Biochemist: Which surface of the target, a Fels-1 Prophage Protein-like protein from Pseudomonadota, does this antibody Fv cover?

The target: MKRAWGLLALLGVAACAGAAGSKQALKTPVPGVVCDKYVCADSNGLSAPLTEKYLGKNAGKKLASLGDFDHTQFTFANGIFCDVKEKLCRKDRYYGMDGKRSGAIDQHTTNLLFHPQPAKK

The starting design: VH: EVQLVQSGAEVKKPGSSVKVSCKASGGFSINYELSWVRQAPGQGLEWMGVIIVFYDKTDYAQKFQGRVTITADESTSTAYMELSSLRSEDTAVYYCARTGDDPSEEGLAYWGQGTLVTVSS VL: NFMLTQPHSVSESPGKTVTISCTRSSGGEFGAIVQWYQQRPGSAPTTVIYRYDLPSSGVPDRFSGSIDSSSNSASLTISGLKTEDEADYYCQSSYSGKDYWVFGGGTKLTVL

Modelled complex:
Amino acid sequence: MKRAWGLLALLGVAACAGAAGSKQALKTPVPGVVCDKYVCADSNGLSAPLTEKYLGKNAGKKLASLGDFDHTQFTFANGIFCDVKEKLCRKDRYYGMDGKRSGAIDQHTTNLLFHPQPAKK
Amino acid sequence: EVQLVQSGAEVKKPGSSVKVSCKASGGFSINYELSWVRQAPGQGLEWMGVIIVFYDKTDYAQKFQGRVTITADESTSTAYMELSSLRSEDTAVYYCARTGDDPSEEGLAYWGQGTLVTVSS
Amino acid sequence: NFMLTQPHSVSESPGKTVTISCTRSSGGEFGAIVQWYQQRPGSAPTTVIYRYDLPSSGVPDRFSGSIDSSSNSASLTISGLKTEDEADYYCQSSYSGKDYWVFGGGTKLTVL
Repeated sequence: MKRAWGLLALLGVAACAGAAGSKQALKTPVPGVVCDKYVCADSNGLSAPLTEKYLGKNAGKKLASLGDFDHTQFTFANGIFCDVKEKLCRKDRYYGMDGKRSGAIDQHTTNLLFHPQPAKK
Repeated sequence: EVQLVQSGAEVKKPGSSVKVSCKASGGFSINYELSWVRQAPGQGLEWMGVIIVFYDKTDYAQKFQGRVTITADESTSTAYMELSSLRSEDTAVYYCARTGDDPSEEGLAYWGQGTLVTVSS
Repeated sequence: NFMLTQPHSVSESPGKTVTISCTRSSGGEFGAIVQWYQQRPGSAPTTVIYRYDLPSSGVPDRFSGSIDSSSNSASLTISGLKTEDEADYYCQSSYSGKDYWVFGGGTKLTVL
């Protein structure tokens, strides 16, 4: 009912881009490098050099401009969260009652980032 | 050193719009989530929406869908909240608030000082 | 979606212990996504507890949090009450896997 009320006020509804982020596909320009539209990572985490190499100078500069931060825990634009220490990617970044990551494992992205397959000849 | 500094109080007429700014010290990290929360006189806190600044990804509370727009300007480290079609019940203190730098510190770790918006004829 | 219900006010004497409840009205269980905020008159809120039971930096250890899954509620417990603890307290949670935030209605703590 409350969601339907918001929908009934339709002329102002969803002008924002908030619903779009989780639909972006990740790309693998080479085995072991995973990119969204904004950043690239490898098994060591987010990489400004890789981002520049595969997404261009402006993208690499934008990532580098964030200064010093933990590159080993990050969320791609599609919402998939990756943790280098855990060597896993998950559907969200949250913790459970046991103090450990509770997001469902995203096996596809985990494999792309942490268990890449060599390109077939 | 103040983390989030908001623009000054405003008096607005019904039907108009208001745009409140929130300047962040230290710039925006890739995981930087900044929310807007309001508080009407004598009332509780009400979450309005969030921006994940690096991705320009927003989500809004259903109540404000279509009336609120949250943006950020990375070059000035400033976030904005614009609320349109103002009514007297929009009279409130508007806060910006952000998550901590450590992704494990969920919730709104840092708060701006608040901006009083008064809507009166 | 869901609502968070808090008592409107609680009061207790200095040195005593108070517990402020936060009950989720419907939907799934709380999980670990629970924060508590303190707001003194005329000031912005500050975080005291995150992830249901972890104290924020600088928060005295007499502030503690817990969850009771049988009643689908979270609690903020303040022991050794001091007059400086007099404030409004808000719980906050989210729908699992989303960055949608819901606040409780707030509880006014009076220290007499």

Structural biologist: The heavy chain covers a largely hydrophobic patch around target Tyr38, Val39, Leu66 and Phe69. Both chains meet the target loop from Arg93 to Met97. Numbering is sequential along each chain. The complexes are models, and the binding outcomes are predicted from them, not measured.

Biochemist: Light-chain Phe30 has no stable target contact. Does the F30L mutant gain or lose affinity?

Structural biologist: It is predicted to lose a great deal, and no reliable pose emerges. Contacts don't explain this; the ring may support CDR-L1.

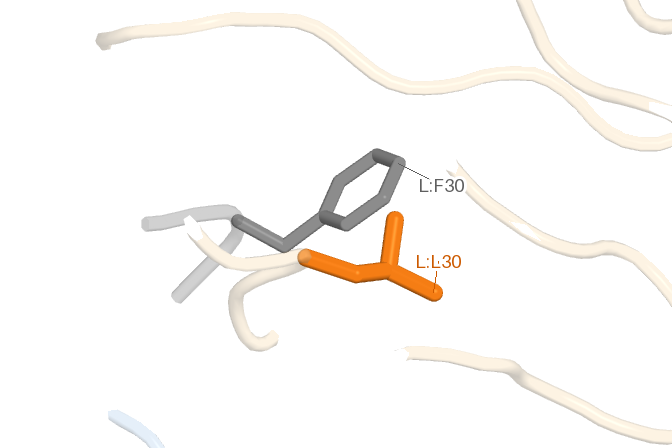
Light-chain F30L, old side chain gray and new orange, with no target residue (otherwise blue) near enough to draw. These views use one predicted model apiece and draw its polar contacts as dashes; the text follows the consensus of the predictions, so the two can differ.

Biochemist: Light-chain Arg51 lies against target Tyr95. Does R51Q damage the interface?

Structural biologist: Yes, predicted binding suffers badly. The complex has no clear arrangement, perhaps because glutamine lacks arginine's reach and positive charge, both useful against an aromatic ring.

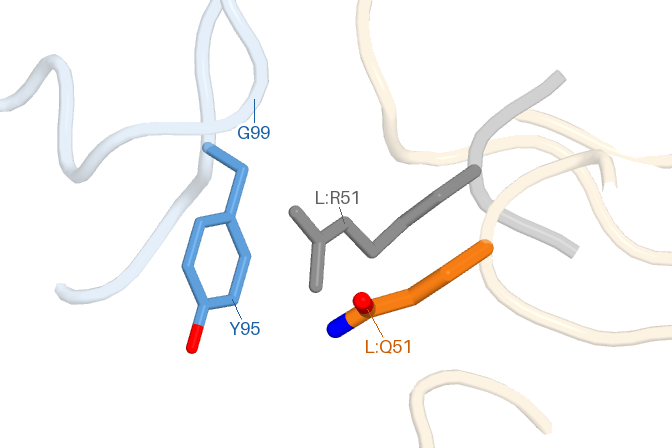
Light-chain R51Q with target Tyr95 and Gly99.

Biochemist: Heavy-chain Ser29 has no consistent target partner. Is S29I expected to increase affinity?

Structural biologist: No, a large decrease is expected, with the antibody's placement uncertain. No lost contact accounts for it, though a branched hydrophobic side chain might distort CDR-H1.

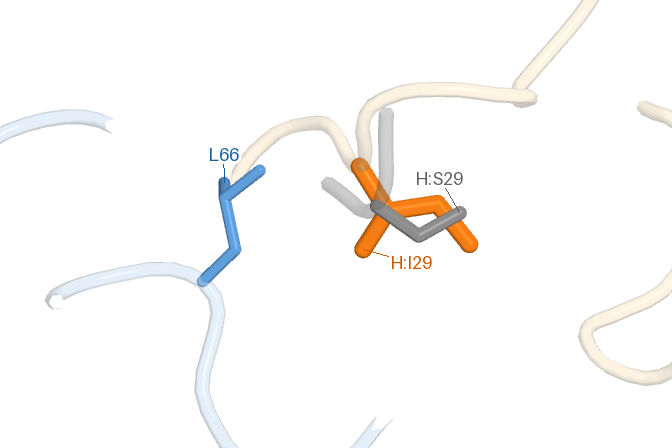
Heavy-chain S29I with target Leu66.

Biochemist: Back at light-chain Arg51, beside target Tyr95, does R51F favour or disfavour complex formation?

Structural biologist: It strongly disfavours it in the models, leaving no dependable pose. Neither a ring nor a neutral amide replaces arginine, which suggests its charge or length matters.

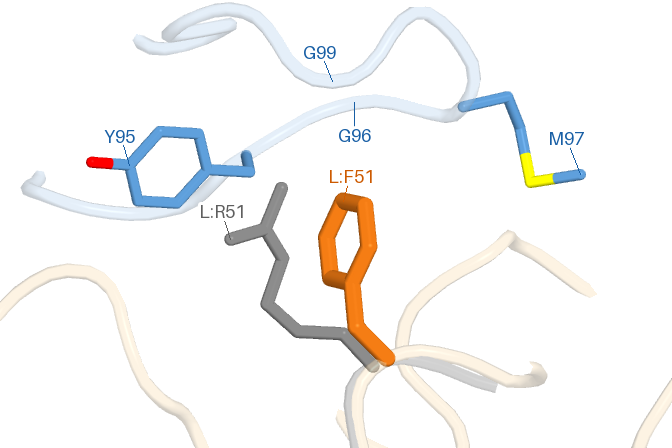
Light-chain R51F laid onto the earlier pose, with target Tyr95, Gly96, Met97 and Gly99.

Biochemist: Light-chain Ala32 nestles against target Gly96 and Met97. What does A32K do to engagement?

Structural biologist: Weaker engagement is predicted. The docking is unresolved, but lysine is plausibly too long for a space that suits a methyl group.

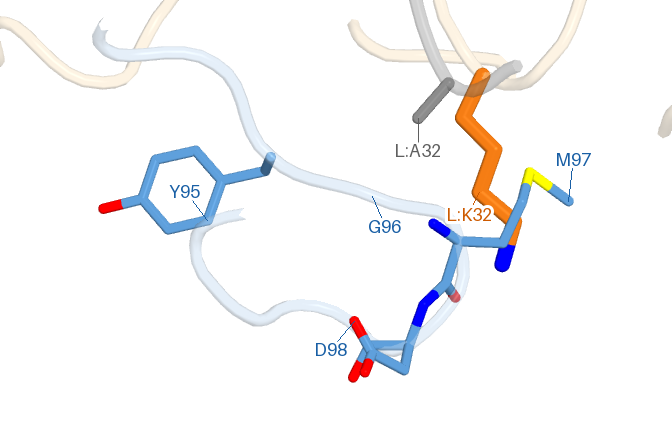
Light-chain A32K laid onto the earlier pose, with target Tyr95 through Asp98.

Biochemist: Heavy-chain Phe54 contacts target Tyr38, Val39, Lys62 and Leu66, and its backbone hydrogen-bonds to that lysine. Does F54K hurt or help?

Structural biologist: It hurts predicted binding. The antibody docks differently, with the new lysine against target Gln24 and near the like charge of target Lys37. The hydrophobic patch probably needs a nonpolar partner.

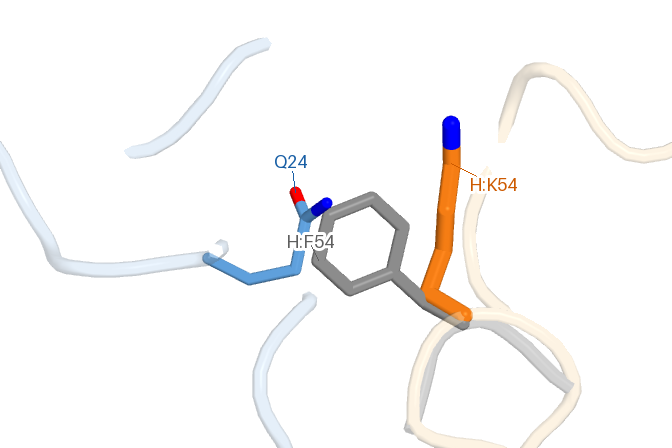
Heavy-chain F54K with target Gln24, the old binder laid onto the new pose.

Biochemist: Heavy-chain Asp56 makes no lasting target contact. Does D56G gain or lose affinity?

Structural biologist: It gains substantially in the predictions and becomes the best design so far. Glycine has no partner either, but the pose shifts. Heavy-chain Ser29 meets target Phe69, heavy-chain Ile30 reaches target Val39, and heavy-chain Tyr55 hydrogen-bonds to target Asp36. Light-chain Asp99 loses its hydrogen bond to target Tyr94. Glycine may let CDR-H2 settle better, or removing the charge may ease the approach to target Asp36.

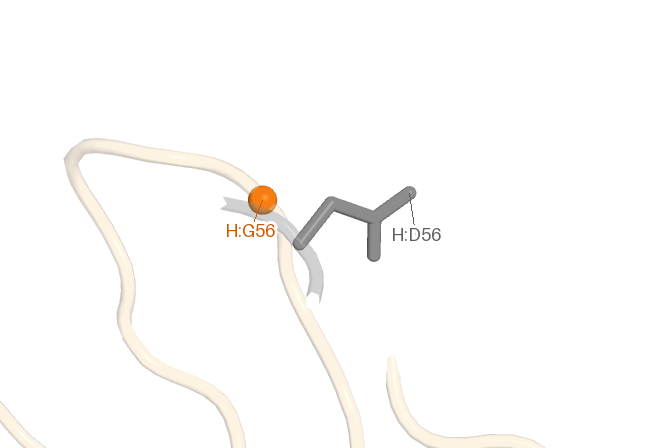
Heavy-chain D56G, with no target residue near enough to draw.

Biochemist: With D56G carried forward, does light-chain S94Y, at a serine without stable target contacts, damage the interface?

Structural biologist: Yes, binding is expected to suffer greatly, and no convincing pose appears. Contacts offer no explanation; tyrosine might crowd CDR-L3.

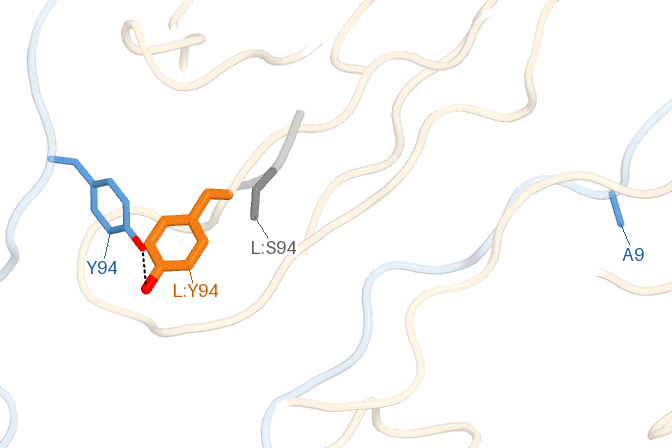
Light-chain S94Y with the target's Ala9 and Tyr94.

Biochemist: Heavy-chain Ser104 rests on target Tyr95. Should S104E increase affinity?

Structural biologist: No, a large decrease is expected. Glutamate keeps that contact and adds a hydrogen bond to the tyrosine, but the pose shifts and heavy-chain Lys57 loses its hydrogen bond to the backbone of target Ala77. Accommodating a longer, charged side chain apparently costs more than the new bond returns.

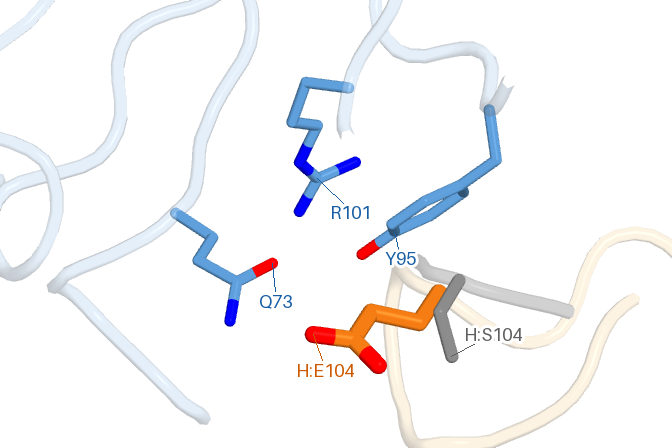
Heavy-chain S104E with target Gln73, Tyr95 and Arg101.

Biochemist: Heavy-chain Ile30 sits among target Val39, Leu46 and Phe69. Is complex formation favoured by I30L?

Structural biologist: It is heavily disfavoured in the models. In a shifted pose, leucine keeps target Leu46 but trades the other two for Phe74. Both side chains are hydrophobic, so isoleucine's shape probably matters.

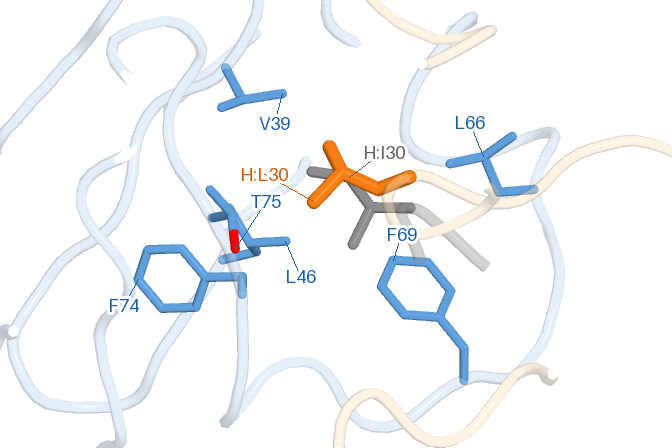
Heavy-chain I30L with target Val39, Leu46, Phe69 and Phe74.

Biochemist: Heavy-chain Phe28 only grazes target Leu66 and Phe69. What is the consequence of F28K for engagement?

Structural biologist: Stronger engagement is predicted, making this the best design so far. Lysine lies against target Leu66. As the pose adjusts, heavy-chain Asn31 and Tyr55 settle against target Thr75 and Asp36, respectively, while heavy-chain Ser29 leaves target Phe69 and heavy-chain Ile30 leaves target Val39. Lysine's hydrocarbon stem may cover the patch's edge while its charge stays in water.

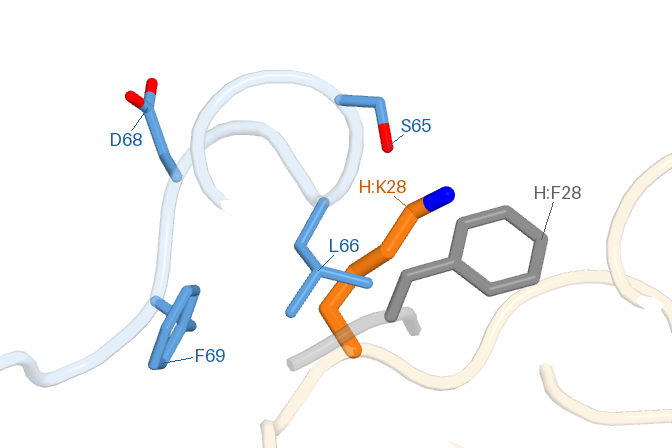
Heavy-chain F28K with target Ser65, Leu66, Asp68 and Phe69.

Biochemist: Light-chain Tyr52 presses on target Met97 and hydrogen-bonds to its backbone. With F28K+D56G in place, does Y52N hurt or help?

Structural biologist: It hurts modelled binding. The antibody sits differently, and asparagine just brushes the methionine, probably being too short to supply either interaction properly.

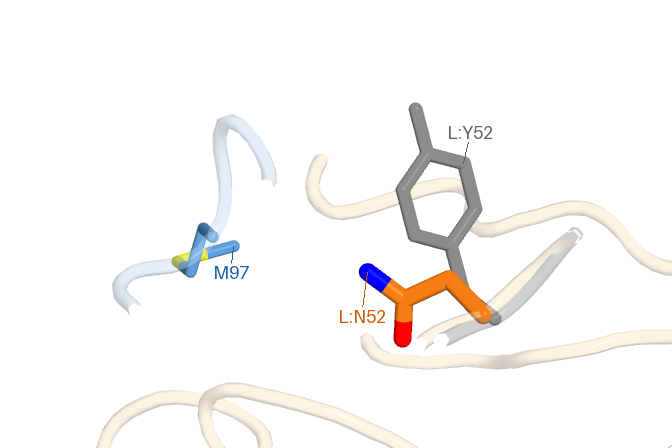
Light-chain Y52N with target Met97, the old binder laid onto the new pose.

Biochemist: Light-chain Gly31 skims target Met97. Does G31E gain or lose affinity?

Structural biologist: It loses predicted affinity. Glutamate finds no stable partner, the pose moves, and heavy-chain Tyr55 loses its packing against target Asp36. CDR-L1 may need glycine's flexibility here.

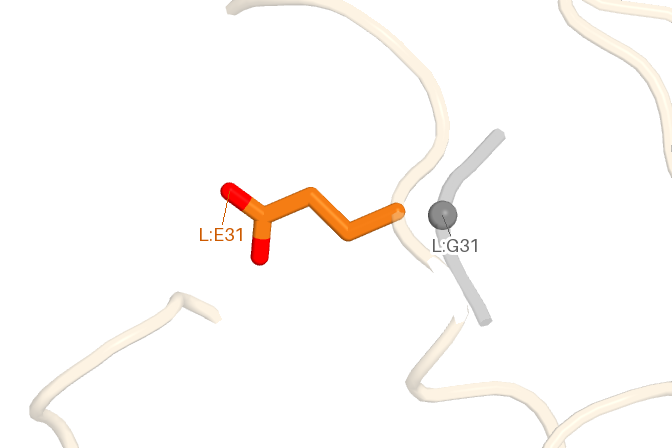
Light-chain G31E, with no target residue near enough to draw.

Biochemist: Light-chain Ala32 still contacts target Gly96 and Met97. Does A32K damage the interface of the best design so far?

Structural biologist: Yes, predicted binding suffers severely. The pose shifts, and lysine makes only glancing contacts with target Asp92, Tyr94, Tyr95 and Ser102. Both backgrounds point to a tight space.

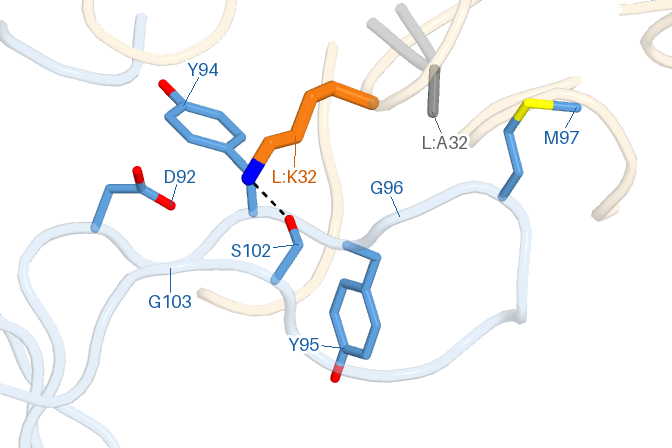
Light-chain A32K with target Asp92, Tyr94 through Met97, and Ser102.

Biochemist: Light-chain Ser94 still lacks a regular target partner. Is S94Y expected to increase affinity on this background?

Structural biologist: No, a large decrease is expected. Tyrosine meets target Leu10 and Leu11 in a different pose, so its bulk may be incompatible with the earlier fit.

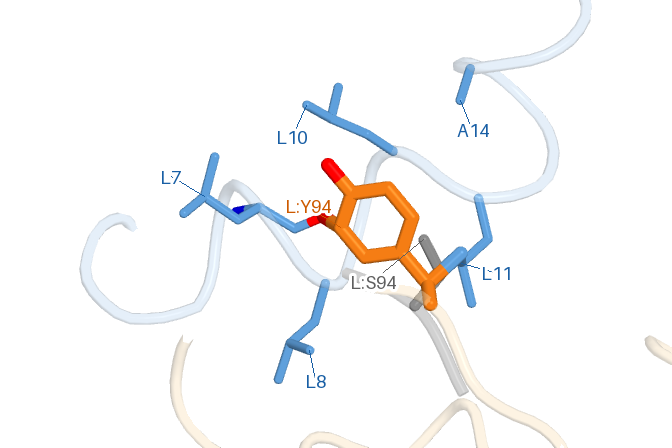
Light-chain S94Y with target Leu7, Leu8, Leu10, Leu11 and Ala14.

Biochemist: Which design is best overall?

Structural biologist: Heavy-chain F28K+D56G, which has a confidently modelled interface and is predicted to bind far better than the start.

Its sequence: VH: EVQLVQSGAEVKKPGSSVKVSCKASGGKSINYELSWVRQAPGQGLEWMGVIIVFYGKTDYAQKFQGRVTITADESTSTAYMELSSLRSEDTAVYYCARTGDDPSEEGLAYWGQGTLVTVSS VL: NFMLTQPHSVSESPGKTVTISCTRSSGGEFGAIVQWYQQRPGSAPTTVIYRYDLPSSGVPDRFSGSIDSSSNSASLTISGLKTEDEADYYCQSSYSGKDYWVFGGGTKLTVL

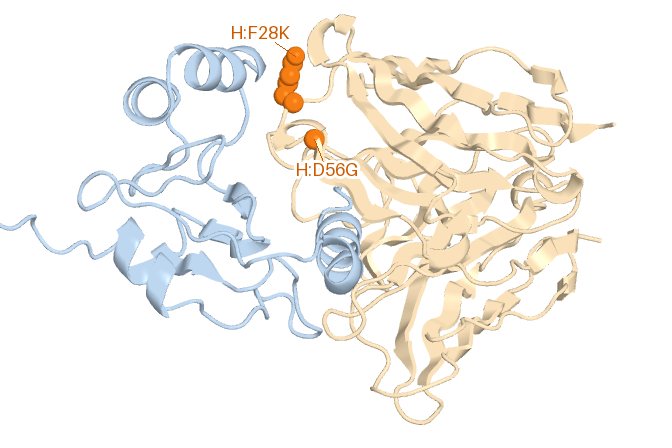
The final complex, target pale blue and binder pale orange, with heavy-chain F28K+D56G as orange spheres.

Biochemist: What does this target want from a binder?

Structural biologist: The predictions favour heavy-chain Ile30 and Phe54 on the hydrophobic patch, with lysine at heavy-chain 28 beside it and glycine at heavy-chain 56. Heavy-chain Tyr55 supplies a ring and hydrogen bonds, heavy-chain Asn31 bonds to the backbone of target Thr75, and heavy-chain Glu74 pairs with target Lys62, though no edit tests those three.

Along the target's Tyr94 to Met97 stretch, they favour long, cationic light-chain Arg51, aromatic light-chain Tyr52, and small residues at light-chain 31 and 32 and heavy-chain 104. They argue against long, charged side chains at those small positions, lysine at heavy-chain 54, and even leucine at heavy-chain 30. They also favour keeping light-chain Phe30 and Ser94 and heavy-chain Ser29, since a residue without target contacts is not necessarily free to change.